Scientist: The nanobody covers a largely helical patch and an adjoining loop on a thiamine-binding protein domain-containing protein from Chromatiaceae.

The target sequence is: MSVILDLTIFPTDQGSSFSRFVAPVIAMIRDSGFEHQLSPMGTQVETDTLPEALAIIERANAILDGFGAERVYVVAKFDIRPGASGRLTGKLDSVRRRLDAPTADQP

The starting nanobody is: QLQLVESGGGLVQAGGSLRLSCTASGSSHLMGWFRQGPGKEREFVAYIDWKYGEIYYADSVKGRFTISRDNAKNTLYLQMNSLKSEDTAVYYCAAREYVDGLSSRVWGKGTRVTVSS

A model of the two together, with the target as the first chain:
């Protein structure tokens, strides 16, 4: 099964100090070993199961709680596809390589 | 209600070491240390998430402080090495308690650490 989570999470009581809270959440996601992609508006993570994706959210909130956040805002979107794998980076990389690699004779 | 009792604070020379203990009356998956220096707001130091086996440190203490737990004794530790005058503070043990789907942060009374130069 392939679960893609698009996660936006931040404390609402800490002002505009973006990197202080984003960096440890990103580090947790990198250390998890799941395929992921960073963007200015959030982080996309691919897991094998829904519980694994939910655990990413719980861990992200625990990080903000550890820094003393008293209120946290979360937006989470899920795309769930039974019987799939490697949808986040593998398919995109394959398409990019096909489009980008040959310069003279590729469509 | 979960109760937390800190110990191990004291006066120590800069560059020295000190070990703080926090004994809990029960279990919590999320426990950690905060500190409040003179004229400063309480700030995060370190915490441990036992559900996922994760440990986090503030940048100012990373590489110098180590958080650990003795599950048999329900005791959280903070090993503080290479202490600096900036580490002078009251250190508070904290835990997240869940009761009937509601959560609250529980604090100990604090233990004072003074780092002299």
């Amino acid at each position: 099964m392939s679960v893609i989570l698009d996660l936006t999470i931040f404390p609402t009581d800490q002002g505009s100090s973006f990197s202080r809270f984003v960096a440890p959440v990103i580090a947790m996601i990198r250390d998890s070993g799941f395929e992921h992609q960073l963007s200015p508006m959030g982080t996309q993570v691919e897991t094998d199961t829904l519980p694994e994706a939910l655990a990413i959210i719980e861990r992200a909130n625990a990080i903000l709680d550890g820094f003393g956040a008293e209120r946290v805002y979360v937006v989470a979107k899920f795309d769930i596809r039974p019987g799939a794998s490697g949808r986040l980076t593998g398919k995109l990389d394959s398409v990019r390589r096909r489009l980008d690699a040959p310069t003279a004779d590729q469509p | 209600q979960l109760q937390l009792v800190e110990s191990g604070g004291g006066l120590v020379q800069a560059g020295g070491s000190l070990r703080l203990s926090c004994t809990a009356s029960g279990s919590s998956h999320l426990m950690g240390w905060f500190r409040q220096g003179p004229g400063k707001e309480r700030e995060f130091v370190a915490y441990i998430d036992w559900k996922y086996g994760e440990i986090y440190y503030a940048d100012s203490v990373k590489g110098r402080f180590t958080i650990s737990r003795d599950n048999a004794k329900n005791t959280l530790y903070l090993q503080m090495n290479s202490l600096k005058s900036e580490d002078t503070a009251v250190y508070y043990c904290a835990a997240r308690e869940y009761v009937d789907g509601l959560s609250s942060r529980v604090w100990g009374k604090g233990t004072r650490v003074t780092v002299s130069s």

How do they meet?

Colleague: Every structure and binding outcome here is a computational estimate, with nothing measured. Numbering runs sequentially along each chain, without an antibody scheme. The binder's L30, F34, F44, Y47 and Y56 cover an uncharged surface formed by target A62, I63, G66, F67 and G68. Binder K51, Y52 and E54 meet target E58 and R59, while binder R96 and R105 pair with target D65.

Scientist: Each round is compared with the parent, the best design so far. What does the binder substitution Y52->V do?

Colleague: Y52 hydrogen-bonds to target E58 and lies against E58 and R59. Valine is disfavored by the calculation. It has no reliable pose, but is probably too small to cover those long side chains.

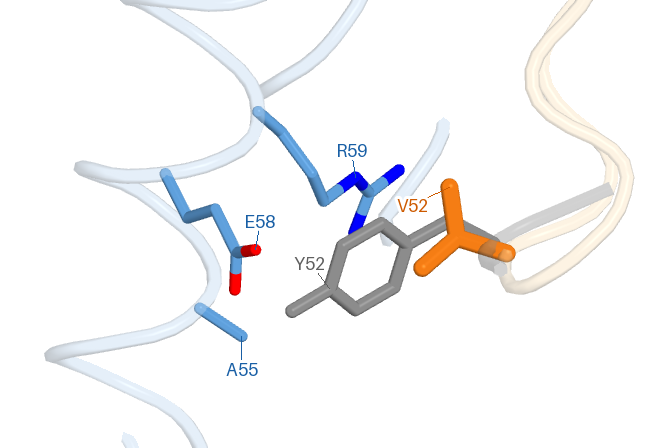
Y52->V is overlaid on the parent's pose, with the old side chain gray, the new one orange, and target A55, E58 and R59 blue. The close-ups each come from a single predicted structure, whose polar contacts are dashed; the text counts only contacts that most of the models share.

Scientist: What about Y47->I?

Colleague: Y47 touches target I63 and G66 and hydrogen-bonds to the backbone of A62 and I63. The substitution is expected to hurt. Its contacts are uncertain, though a branched side chain may fit this surface less well than a flat ring.

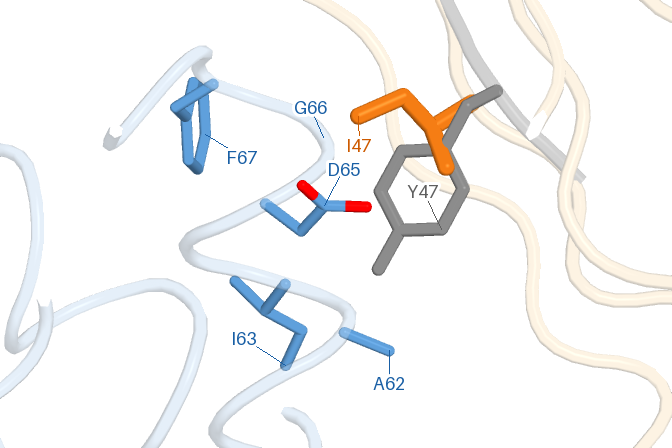
Y47->I is overlaid on the parent's pose near target A62, I63 and G66.

Scientist: And Y56->V?

Colleague: Y56 rests on target I63. Valine is inferior by the score. The variant cannot be placed with confidence, so lost reach is only a plausible explanation.

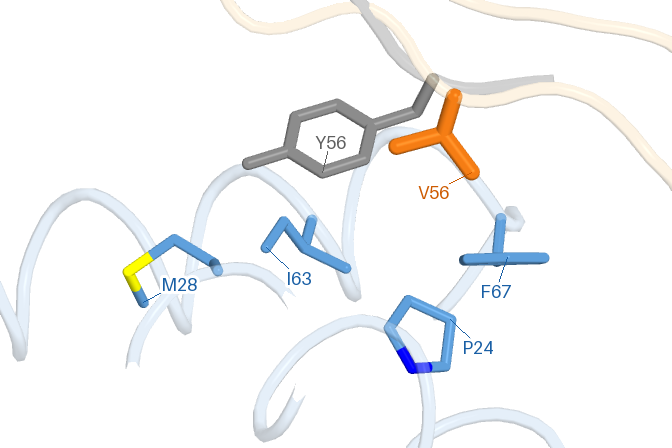
Y56->V is shown with target P24, M28, I63 and F67.

Scientist: How does V99->S fare?

Colleague: V99 makes no consistent contact with the target. The calculation is essentially indifferent, and the parent stays. Serine finds no regular partner either, which probably explains why.

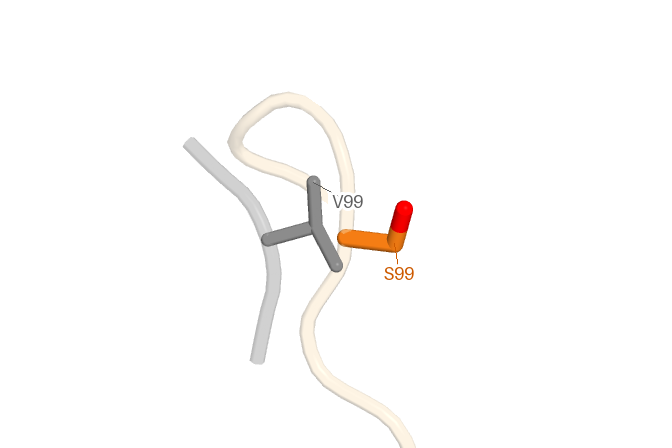
V99->S is shown, with no target residue near enough to draw.

Scientist: What happens with D49->E?

Colleague: D49 only grazes target A62. Glutamate is computed to be unfavorable. No dependable pose emerges, and such a faint original contact does not explain the result.

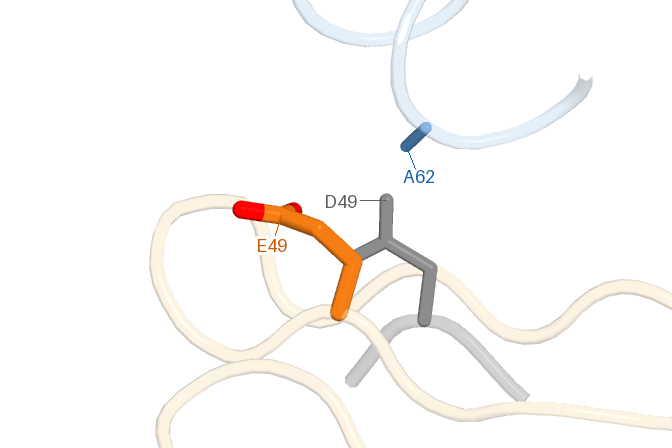
D49->E appears beside target A62.

Scientist: And Y56->D?

Colleague: This replaces the ring lying on target I63, and the calculation disfavors it. Where aspartate would sit is unclear, but a short, charged side chain likely suits that hydrophobic neighborhood poorly.

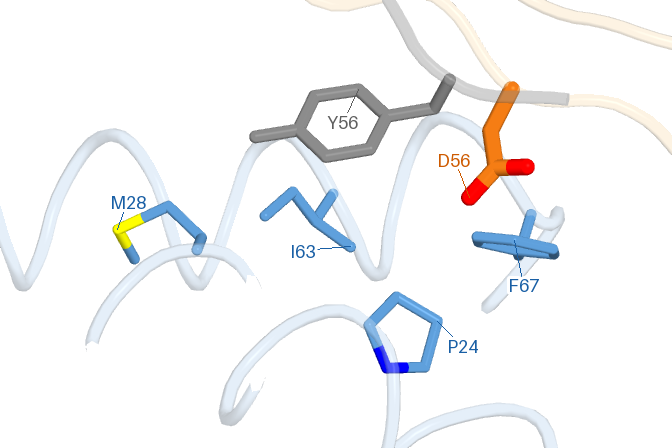
Y56->D is shown with target P24, M28, I63 and F67.

Scientist: What does L30->R do?

Colleague: L30 touches target A62. Arginine is favored by the calculation, and this variant becomes the parent. R30 keeps the A62 contact and also lies against target D65, forming a salt bridge. Its long stem apparently does leucine's job while its charged tip reaches the acid.

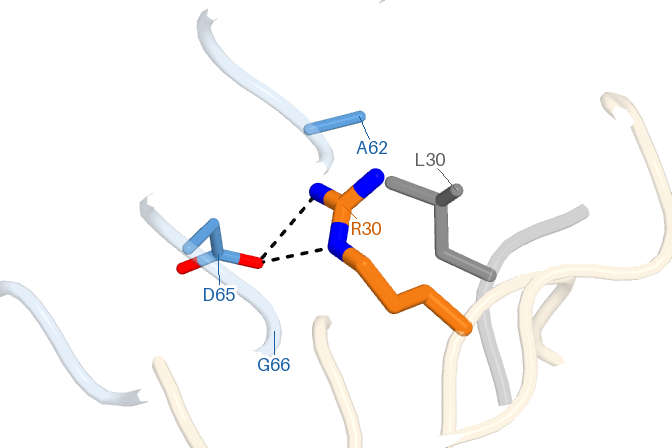
L30->R appears with target A62, D65 and G66.

Scientist: On that parent, what about R105->S?

Colleague: R105 now forms salt bridges with target D65 and E70, hydrogen-bonds to the backbone of D65 and A69, and rests against D65 and G68. Serine is expected to hurt greatly. Its placement is unresolved, but it is presumably too short for that network, and it lacks the charge.

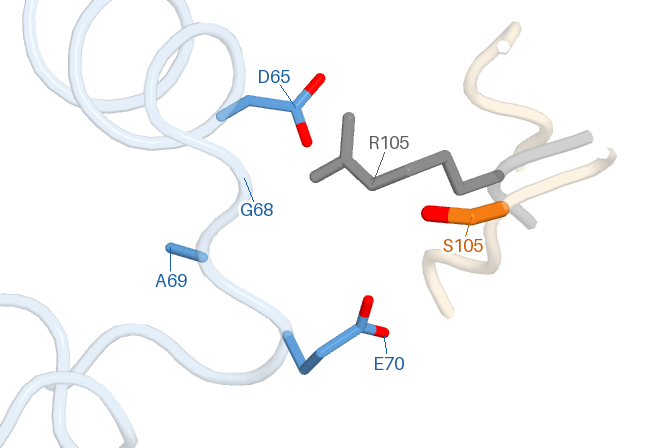
R105->S is shown with target D65, G68, A69 and E70.

Scientist: How does Y47->I fare with R30 present?

Colleague: In this parent, Y47 lies across target I63, G66 and F67, without its earlier hydrogen bonds. Isoleucine is far inferior by the score. Again there is no trustworthy pose, but the result suggests that the ring's packing matters in itself.

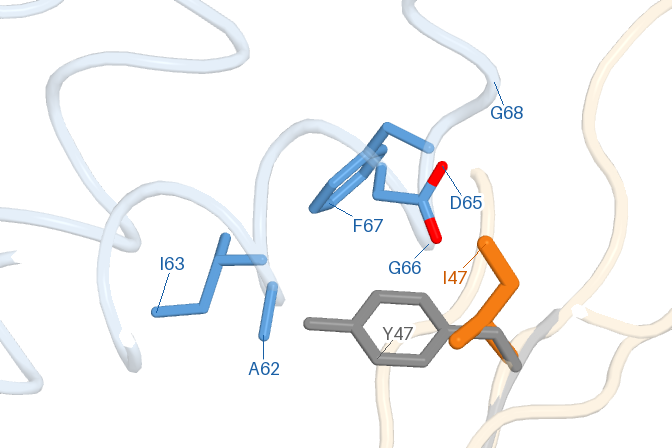
Y47->I is overlaid on the parent's pose near target I63, G66 and F67.

Scientist: And R105->Y?

Colleague: R105 engages the target acids D65 and E70 and the nearby backbone. The calculation strongly disfavors tyrosine. Its contacts cannot be assigned, though a neutral ring seems a poor substitute for a cation that donates several hydrogen bonds.

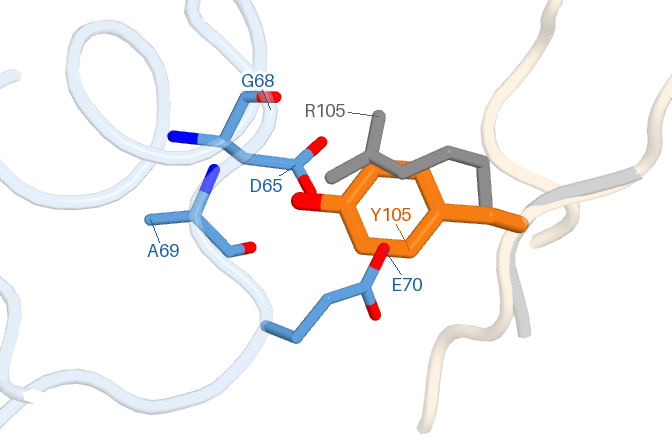
R105->Y is overlaid on the parent's pose near target D65, A69 and E70.

Scientist: What about Y47->Q?

Colleague: The ring covering target I63, G66 and F67 gives way to an amide, which is computed to be very unfavorable. The pose is uncertain. Flexible, polar glutamine probably cannot supply the broad face that fits over a glycine.

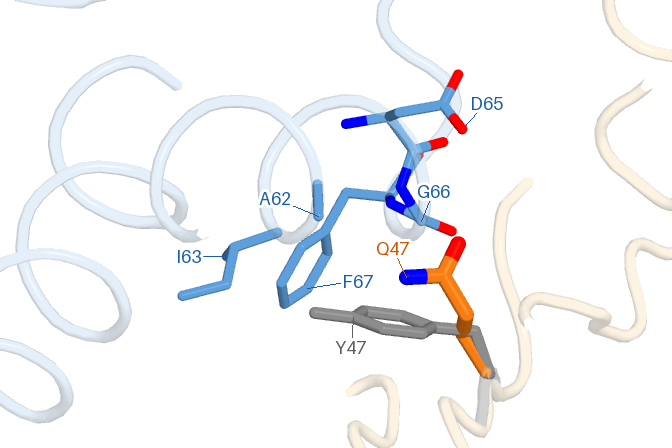
Y47->Q is overlaid on the parent's pose near target I63, G66 and F67.

Scientist: What happens with R30->K?

Colleague: R30 touches target A62 and pairs with D65. Lysine is expected to hurt badly. It yields no reliable pose, but charge alone appears insufficient, and arginine's flat, forked guanidinium group may be what fits.

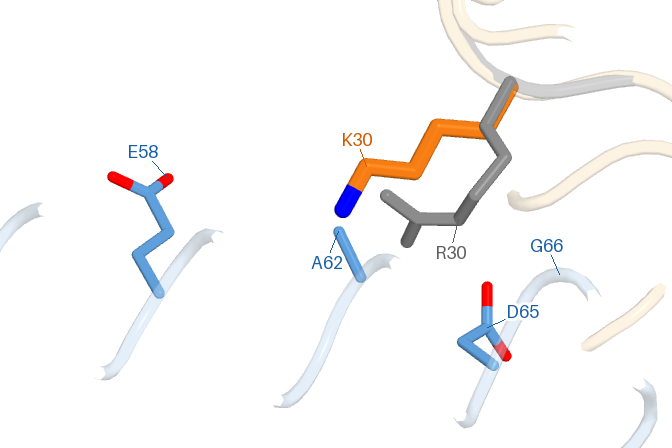
R30->K is overlaid on the parent's pose near target A62, D65 and G66.

Scientist: And Y52->W?

Colleague: Here Y52 hydrogen-bonds to target E58 and contacts E58, R59 and A62. Tryptophan is superior by the score and joins R30 in the parent. W52 lies against E58 and R59, without the hydrogen bond or the A62 contact. The contacts alone do not explain the gain, though a larger ring may cover those side chains' hydrocarbon stems better.

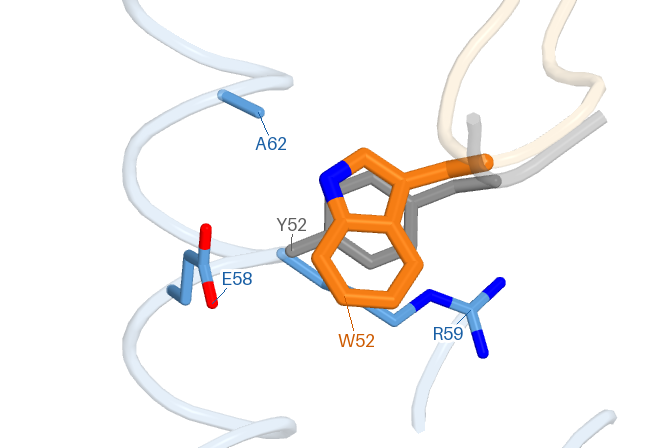
Y52->W appears with target E58, R59 and A62.

Scientist: How does R105->Y fare alongside W52?

Colleague: R105 still bridges target D65 and E70, bonds to the backbone and touches G68. Tyrosine is again heavily disfavored by the calculation. It has no settled position, and W52 apparently cannot offset the loss of that network.

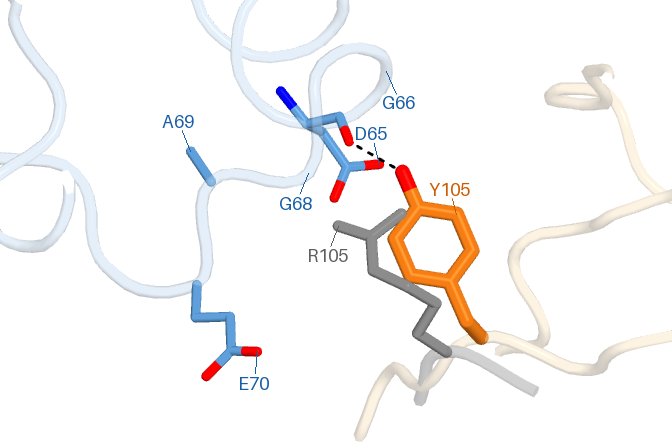
R105->Y is shown with target D65, G68, A69 and E70.

Scientist: What about R30->L?

Colleague: R30 now hydrogen-bonds to the backbone of target A62, contacts A62, D65 and G66, and keeps its D65 salt bridge. Returning to leucine is computed to be very unfavorable. L30 touches D65 and G66 but loses A62 and the salt bridge, suggesting that arginine's polar interactions account for much of its advantage.

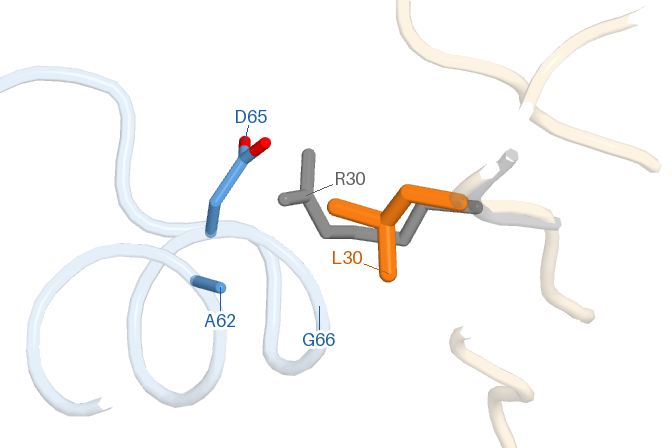
R30->L appears with target A62, D65 and G66.

Scientist: And W52->V?

Colleague: W52 covers target E58 and R59. By the score, valine is far inferior. Its contacts are unresolved, but ranking below both tyrosine and tryptophan points to a need for a broad aromatic surface.

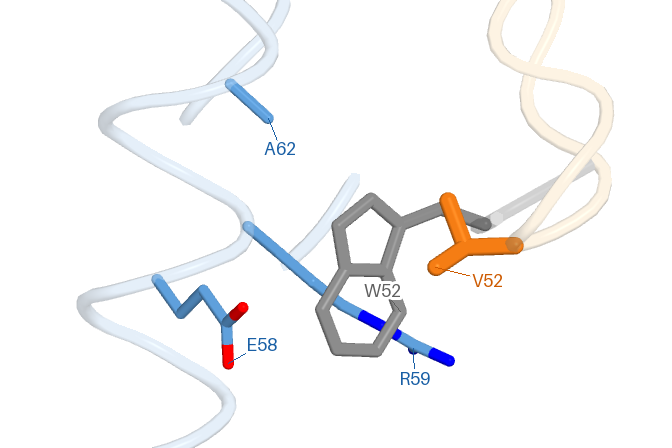
W52->V is shown with target E58, R59 and A62.

Scientist: What does R30->Y do?

Colleague: It replaces the arginine that bonds to the backbone of target A62 and pairs with D65. This is expected to hurt substantially. Tyrosine cannot be placed reliably, but bulk and a hydroxyl seem unable to stand in for the guanidinium group.

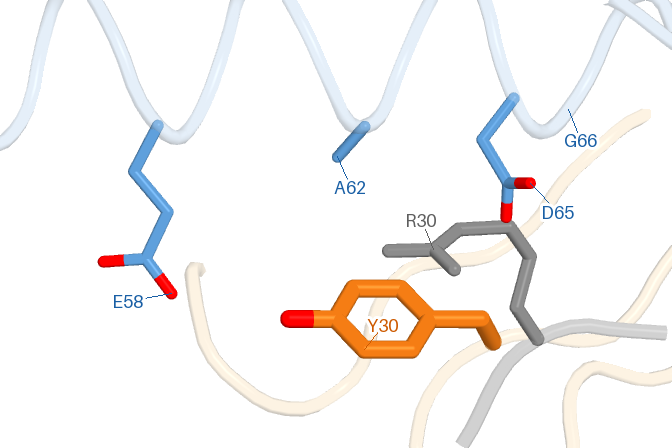
R30->Y is overlaid on the parent's pose near target A62, D65 and G66.

Scientist: What about Y56->H?

Colleague: In this parent, Y56 touches target P24, I63 and F67. The calculation favors histidine, so it is carried forward. H56 keeps P24 and F67 but leaves I63, and binder E54 loses its salt bridge with target R59. Those losses do not explain the improvement, although a smaller flat ring may fit more comfortably.

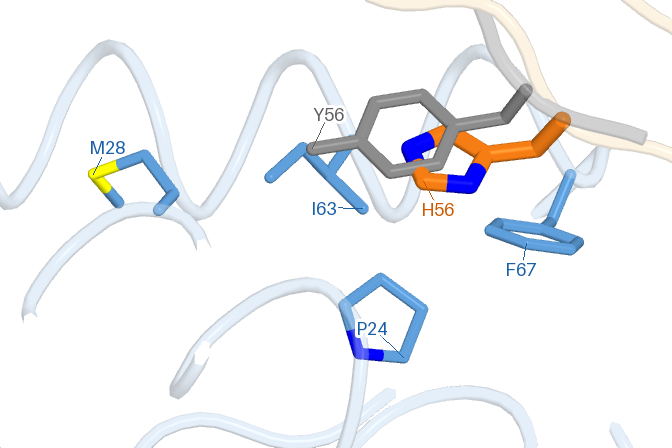
Y56->H appears with target P24, M28, I63 and F67.

Scientist: And R105->K?

Colleague: R105 pairs with target D65 and E70, bonds to the backbone of D65 and A69, and touches G68. Lysine is computed to be highly unfavorable. K105 keeps only the D65 salt bridge. Elsewhere, binder E54 regains its bridge to target R59, while binder R30 loses contact with target G66. Lysine's single amine probably cannot hold both acids and the backbone together.

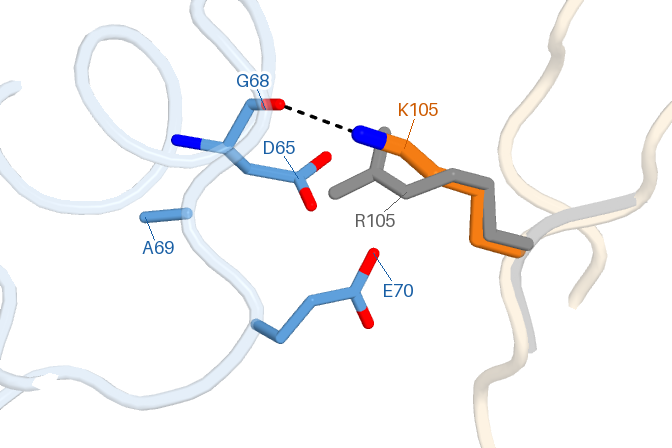
R105->K is shown with target D65, G68, A69 and E70.

Scientist: Which design is best overall?

Colleague: The one carrying L30->R + Y52->W + Y56->H. It is far superior to the start by the score, and its interface is predicted with moderate confidence.

Its sequence is: QLQLVESGGGLVQAGGSLRLSCTASGSSHRMGWFRQGPGKEREFVAYIDWKWGEIHYADSVKGRFTISRDNAKNTLYLQMNSLKSEDTAVYYCAAREYVDGLSSRVWGKGTRVTVSS

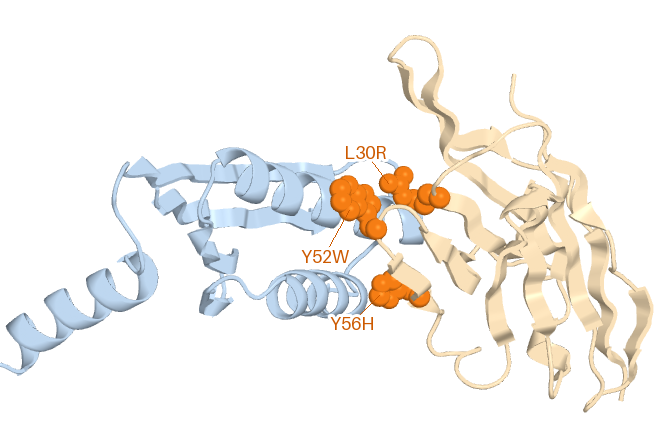
The final complex shows the target in pale blue and the binder in pale orange, with binder R30, W52 and H56 as orange spheres.

Scientist: So what does this target want from a binder?

Colleague: The predictions favor arginine at binder positions 30 and 105, where it pairs with target D65 and hydrogen-bonds to the backbone, with R105 also reaching E70. Elsewhere they favor rings: tyrosine at 47 over target G66 and F67, tryptophan at 52 against E58 and R59, and histidine at 56 beside P24 and F67. Binder F34, F44, K51, E54 and R96 also make contacts, but no round tests them.

The calculations argue against replacing either of those arginines, even with lysine, against exchanging the rings at 47, 52 and 56 for nonaromatic side chains like those tried, and against lengthening binder D49 to glutamate.